Side-chain swaps in a minibinder against a DNA-binding protein from Dikarya

Target, a DNA-binding protein from Dikarya: MPASHSNEGSADQEQPSEFNELVNMTPNELRDWLQEEQSQSSGWSKNNESGETVGHESGRKIVDILESNPSKDASKYSDEDIDHMRRVVSYCKRHLAQEETAKQNTDSKSYRSLKNWGHDPLKE

Starting binder: DEEDEGLSPEERRRRRITRILVPIHDRLFRIVIRLERLAKRAGGEIARRAKRIIKILDRIIEKILRVILRLNA

This is the structural model for those sequences.
Amino acid sequence: MPASHSNEGSADQEQPSEFNELVNMTPNELRDWLQEEQSQSSGWSKNNESGETVGHESGRKIVDILESNPSKDASKYSDEDIDHMRRVVSYCKRHLAQEETAKQNTDSKSYRSLKNWGHDPLKE
Amino acid sequence: DEEDEGLSPEERRRRRITRILVPIHDRLFRIVIRLERLAKRAGGEIARRAKRIIKILDRIIEKILRVILRLNA
């Protein structure tokens, strides 16, 4: 029986709750997306060579977060996971507020970027 | 294009302010990502300083995000 975490319910619960609401892809769906060419080329490059983009790296971190805590128990996320979950929430909220029609277009930068960050606009 | 005309003066101002804030949010977001990588690479005192700066930037990013969200509610 997993231990219950009772000491930080509001702050920690708010962050993981928003992450789990905004990340609407399963780990299998996101992993499959990350294998596609259009996912791998989306996002800003760490350099101008064939290195992984920041968005694609974020997607891999999201898969790891989802798989390491499938019960979504707020007390079980590591500090590193919480930090990345904050990044994901901020990214998704910012882009969803602005990218109205472009996010529904599967050829758009917004669509590919949001999926790398765990949000599939077509599921809205 | 044609559809500023469907917007009140207040809605137009909200869109203008949002267009200023979004690039600022995104730049700060990228700086935080770079600092996280620096913290992992460097270790020691450099990592501690980077993490402290990240905390400050995260608060600023959150405040900017709240304004963006309020203006687009």

Every structure and binding outcome here is a computed prediction, with no laboratory measurement behind it.

Q: The first round makes the swap V22→T in binder helix 1. Is predicted binding better, worse or tied with the start?

A: Far worse. Binder V22 rests against target R94 and Q98, whereas the threonine variant cannot be placed reliably on the target. Threonine keeps valine's branched shape but trades a methyl for a hydroxyl, a combination that may fit poorly here.

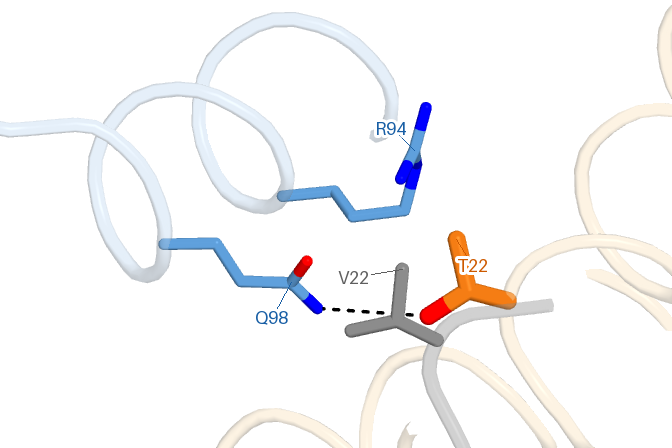
V22→T beside target R94 and Q98, with the old side chain gray, the new one orange and target residues blue. These views use one predicted model apiece and draw its polar contacts as dashes; some don't hold up in repeat predictions, and the text doesn't count them.

Q: Is I61→H, in binder helix 2, bad news for predicted binding?

A: Yes, very bad news. Both side chains only graze target S90. Elsewhere, binder H25 loses its hydrogen bond to that serine, while binder E62 gains a salt bridge to target R86. A polar ring at 61 may disturb how its neighbours sit.

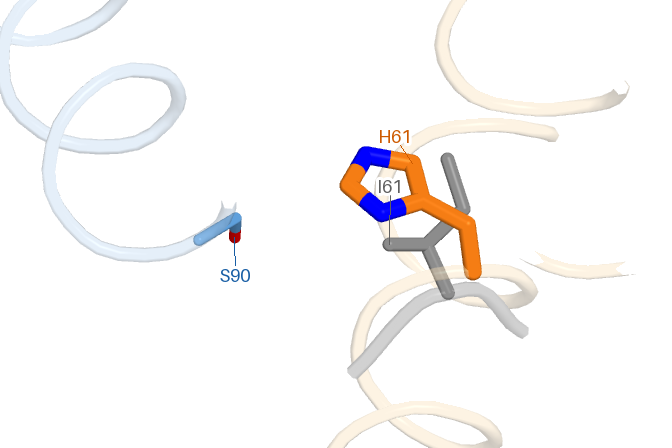
I61→H beside target S90.

Q: Should L65→D, in binder helix 2, be considered a predicted downgrade from the current lead?

A: Yes, a steep one. Binder L65 lies across target S90, K93 and R94, and with aspartate no dependable complex emerges. Although lysine and arginine have positive tips, their stems are hydrocarbon, which probably suits leucine better than a short acid.

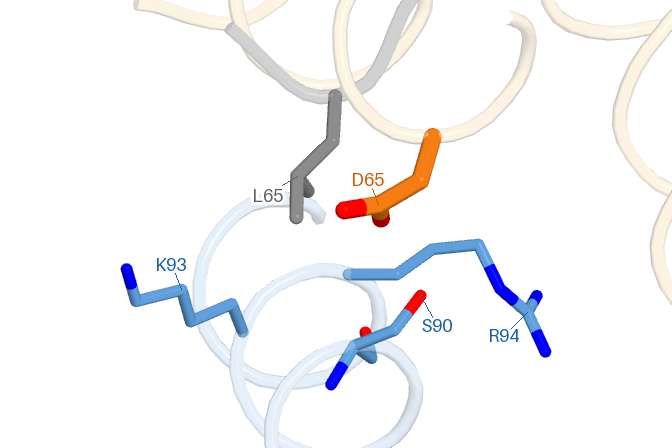
L65→D with target S90, K93 and R94.

Q: What is the predicted binding consequence of H25→E/R30→E in binder helix 1?

A: Decline, and a large one. Binder H25 hydrogen-bonds to target S90 and leans on R94, while binder R30 meets target W44. The variant has no trustworthy binding position, and this round alone cannot say which new acid is responsible.

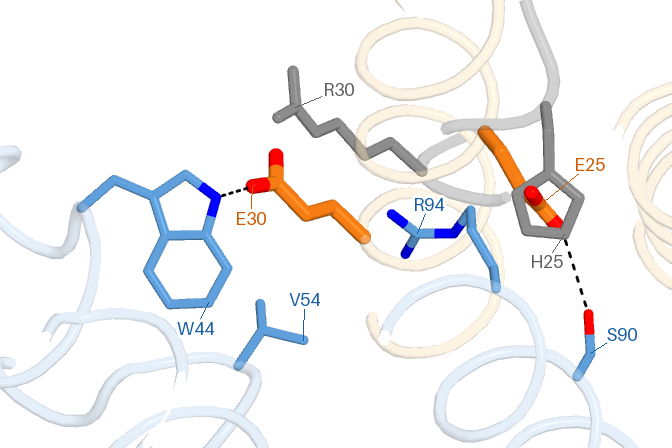
H25→E/R30→E with target W44, V54, S90 and R94.

Q: Judge V22→S in binder helix 1: does predicted binding drop?

A: No, it climbs sharply, and this variant becomes the current lead. Serine stays against target R94 and forms a hydrogen bond to Q98, which valine cannot do. The binder shifts: its H25 adds a hydrogen bond to target R94 and packing against S90, its R30 reaches target V54, and its R37 leaves target K46. Since threonine also has a hydroxyl, serine's smaller, unbranched shape is probably what allows this fit.

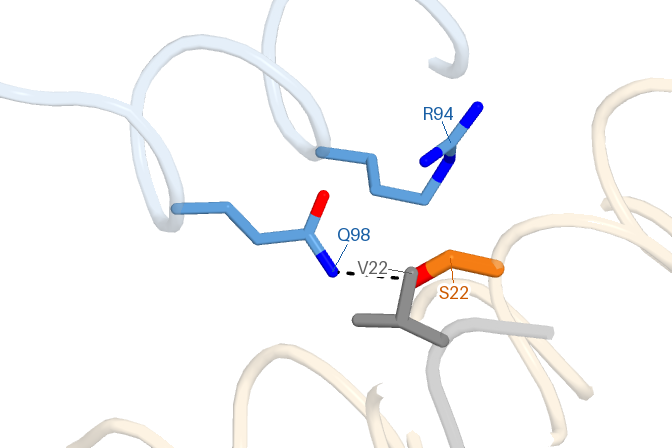
V22→S beside target R94 and Q98.

Q: Would F29→I/L65→F, one swap in each binder helix, be a gain or a loss for predicted binding?

A: A heavy loss. Binder F29 nestles among target R87, S90, Y91 and W117, and binder L65 covers target S90, K93 and R94. The variant cannot be docked with confidence. Isoleucine may underfill the aromatic site, phenylalanine may crowd the leucine site, or both.

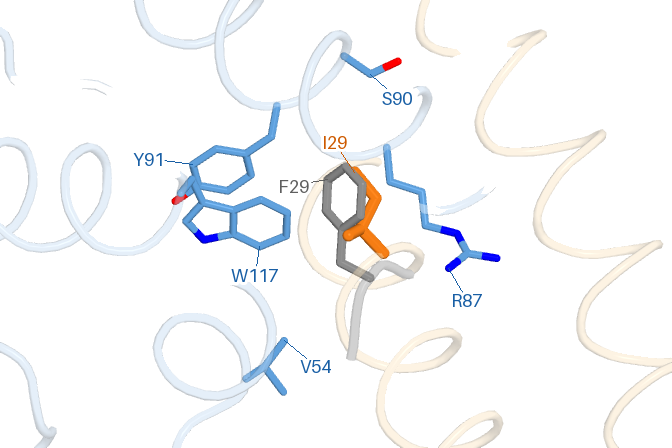
F29→I among target V54, R87, S90, Y91 and W117.

Q: Which tag fits the prediction for E36→K/E62→Q, in binder helices 1 and 2: better, worse or tie?

A: Worse, by a wide margin. Binder E36 forms salt bridges with target K61 and R87, while binder E62 only brushes target R86 and S90. No reliable complex is found after the swaps. Putting lysine between two positive residues is the likelier cause, though it is not tested alone.

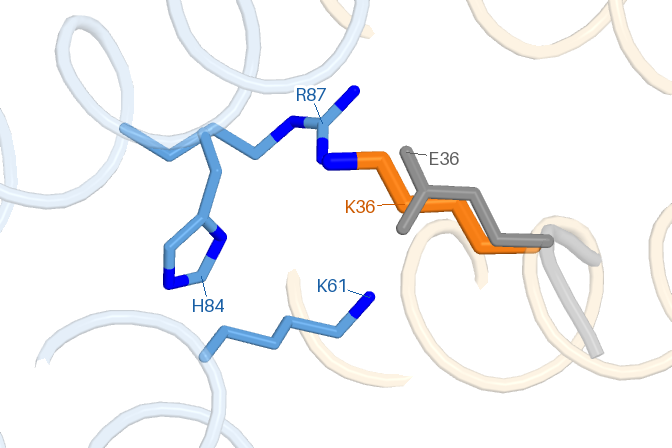
E36→K, laid onto the earlier design's pose, with target K61, H84 and R87.

Q: Is I61→T/L69→D, in binder helix 2, bad news for modelled binding?

A: Yes, seriously so. Binder position 61 skims target S90 before and after, and position 69 goes from faint contact with target K93 and A97 to K93 alone. The binder moves, however: its S22 loses target R94 and Q98, and its H25 loses the hydrogen bond to R94. A new salt bridge from binder E62 to target R86 apparently cannot compensate.

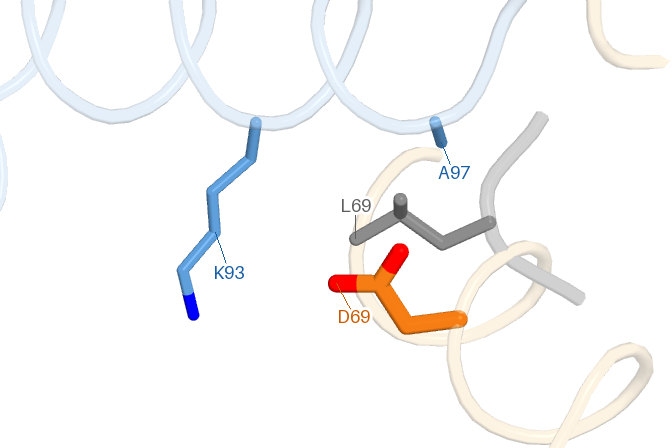
L69→D beside target K93 and A97.

Q: Does L69→V, in binder helix 2, count as a predicted downgrade from the current lead?

A: Yes, a major one. Leucine lightly touches target K93 and A97, while valine keeps no lasting contact. Binder I33 also leaves target E57, and binder D58 moves away from target D83. These small changes hardly explain the size of the drop, though valine's weaker preference for helices might contribute.

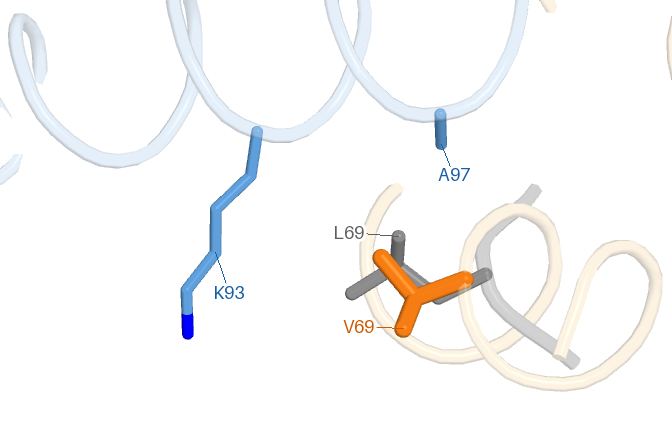
L69→V beside target K93 and A97.

Q: What verdict describes the predicted effect of S22→Q/R30→W in binder helix 1?

A: Decline, a severe one. Tryptophan keeps the arginine's contact with target V54 and adds W44. Glutamine stays on target R94 but lacks serine's hydrogen bond to Q98, and as the binder shifts, its H25 loses the hydrogen bonds to target S90 and R94. Either larger side chain could be displacing this polar network.

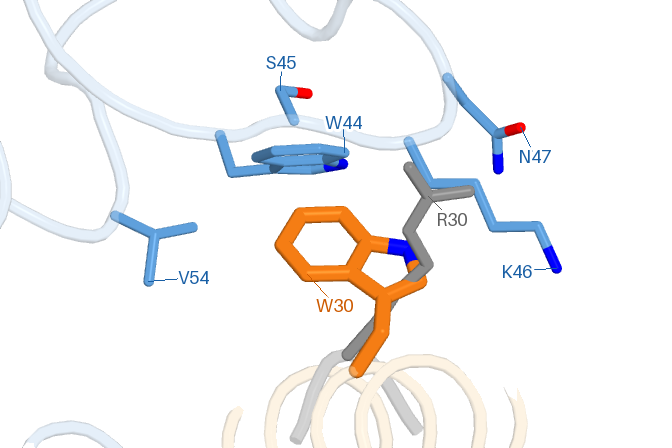
R30→W, with the old binder laid onto the new pose, near target W44, K46 and V54.

Q: Judge D26→Q/D58→Q, in binder helices 1 and 2: does computed binding drop?

A: Yes, it drops a long way. Binder D26 and D58 form salt bridges with target R94 and R87, respectively. The neutral glutamines merely rest against target R94 and R86. The binder also shifts, taking its S22 off target R94 and bringing its R34 near the like-charged target K46. Lost charge pairing is a plausible cause.

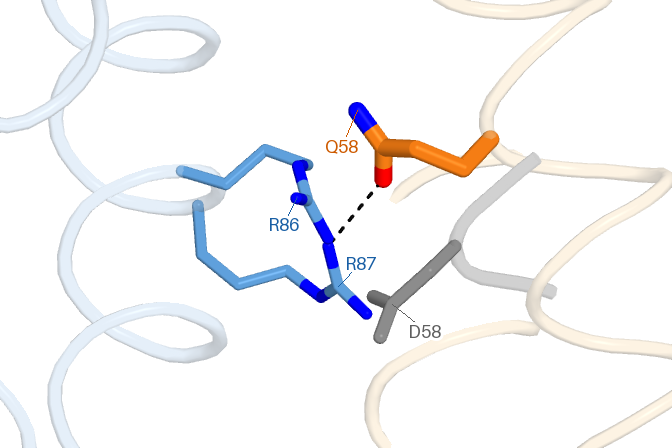
D58→Q beside target R86 and R87.

Q: Would D26→W/E62→M, in binder helices 1 and 2, be a predicted gain or loss?

A: A large loss. The swaps remove binder D26's salt bridge to target R94 and replace an acid that sits loosely by target R86 and S90. The variant's placement is uncertain. A bulky ring in place of R94's charge partner seems the stronger suspect, but methionine may share the blame.

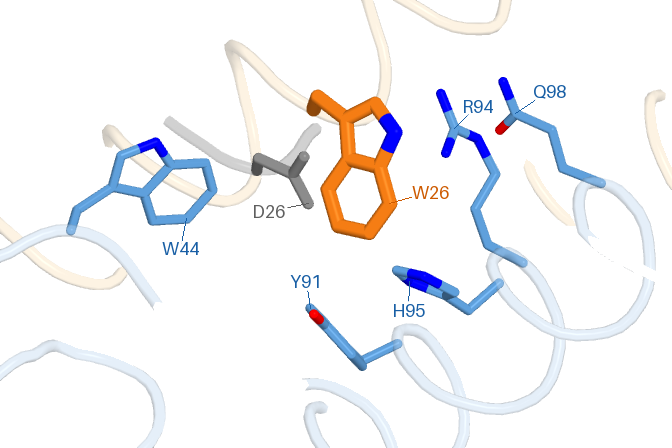
D26→W among target W44, Y91, R94, H95 and Q98.

Q: Better, worse or tie: how is D58→E/I68→N, in binder helix 2, predicted to fare?

A: Much worse. Binder D58 pairs with target R87 near the acidic D83, and binder I68 presses against target R94. The variant finds no convincing position. Glutamate preserves the charge, whereas asparagine gives up a hydrophobic surface that may support the arginine.

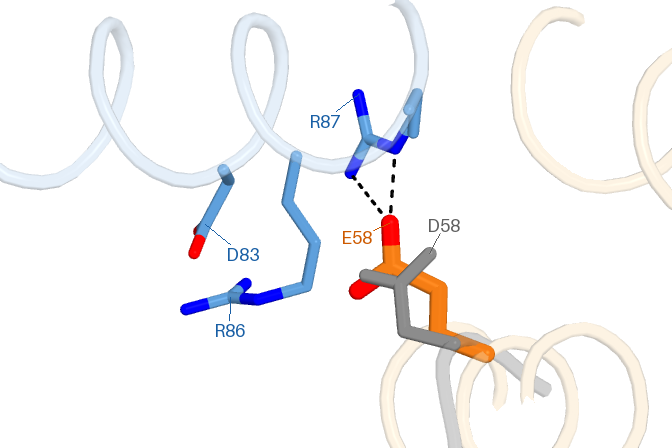
D58→E with target D83, R86 and R87.

Q: Is V32→I/D58→E, in binder helices 1 and 2, bad news for predicted binding?

A: Yes, plainly, though not drastically. Isoleucine lies against target R87 as valine does, and glutamate keeps both the salt bridge to R87 and the closeness to target D83. Binder D26 even gains a hydrogen bond to target H95, so the contacts do not explain the decline. As both this round and the previous one contain D58→E, the milder result hints that I68→N does harm of its own.

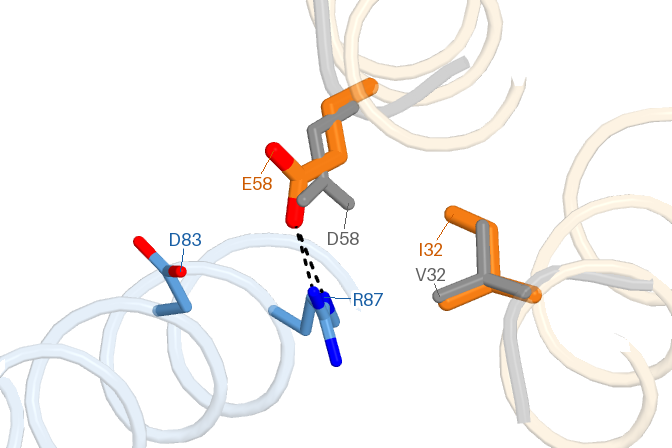
V32→I/D58→E with target D83 and R87.

Q: Should R30→E alone, in binder helix 1, be considered a predicted downgrade?

A: No, it is essentially a lateral move, and the current lead keeps R30. Either side chain rests on target V54, so charge seems to matter little here. That points to H25→E as the trouble in the earlier pair, although that round still has valine at binder position 22.

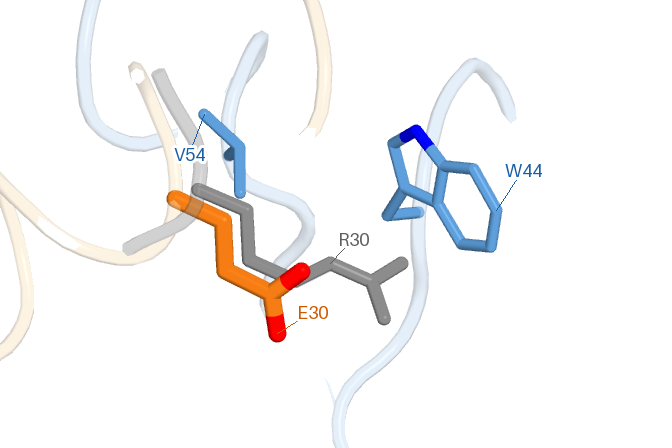
R30→E beside target W44 and V54.

Q: What does I33→F/N72→Y, in binder helices 1 and 2, mean for predicted binding?

A: Improvement. The gain is clear, and both swaps join the current lead. Binder I33 meets only target E57, while phenylalanine spreads across target V54, E57, S58, K61, H84 and W117. Binder N72 scarcely reaches target A97, while tyrosine settles on A97 and Q98. Both rings probably cover surface that was left open, and neither can be credited alone.

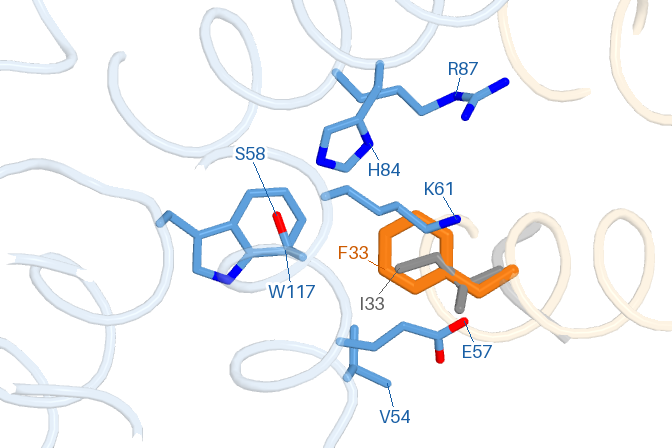
I33→F among target V54, E57, S58, K61, H84, R87 and W117.

Q: Judge H25→Q in binder helix 1: does predicted binding drop?

A: No, it holds about steady, and the current lead keeps H25. Glutamine retains the hydrogen bonds to target S90 and R94 without histidine's packing. Binder S22 loses its bond to target Q98, and binder F33 its contact with target W117. The tie suggests that hydrogen bonding at 25 matters more than the ring.

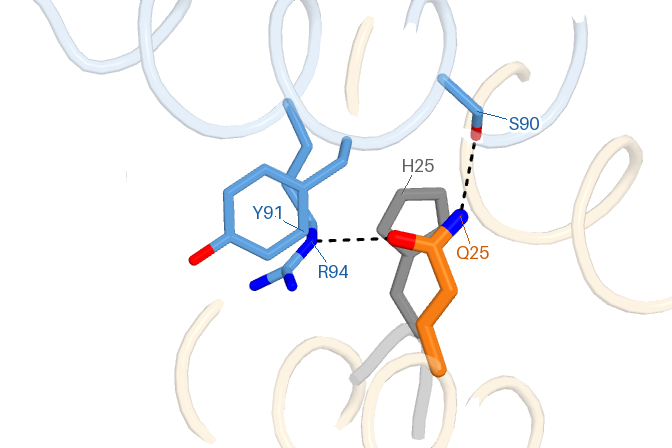
H25→Q with target S90, Y91 and R94.

The best design overall carries V22→S/I33→F/N72→Y. It is predicted to bind far better than the start, and its interface is modelled with confidence.

Final binder: DEEDEGLSPEERRRRRITRILSPIHDRLFRIVFRLERLAKRAGGEIARRAKRIIKILDRIIEKILRVILRLYA

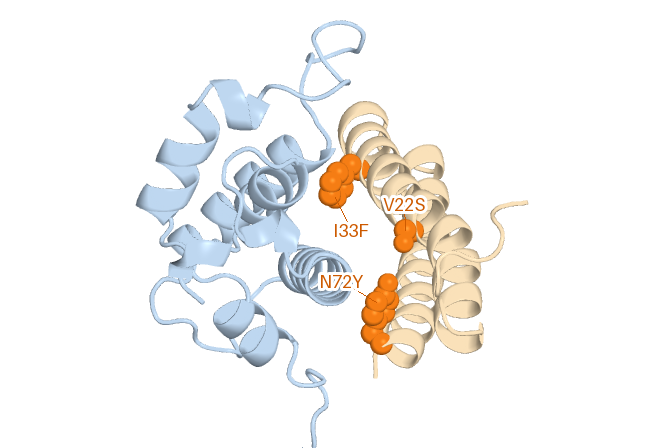
The whole final complex, with the target pale blue, the binder pale orange and the side chains that differ from the start as orange spheres.

The predictions favor a binder that surrounds target R87 and R94 with both opposite charge and nonpolar packing. Acids supply the charge: binder D26 for target R94, binder D58 for target R87, and binder E36 for target K61 and R87. Binder F29 and V32 pack against the first of these arginines, R87, and binder L65 and I68 against the second. Much of this evidence comes from paired swaps, so individual contributions remain uncertain.

They also favor a small serine at binder position 22, bonding to target Q98, and a hydrogen-bonding histidine or glutamine at 25, facing target S90 and R94. Aromatic rings at binder positions 33 and 72 help when introduced together, and position 30 accepts arginine or glutamate.

The predictions disfavor threonine at binder position 22, aspartate at 65, and variants that remove the salt-bridging acids. They also argue for keeping binder I61 and L69, where every replacement tried belongs to a far poorer variant despite only light contact with the target.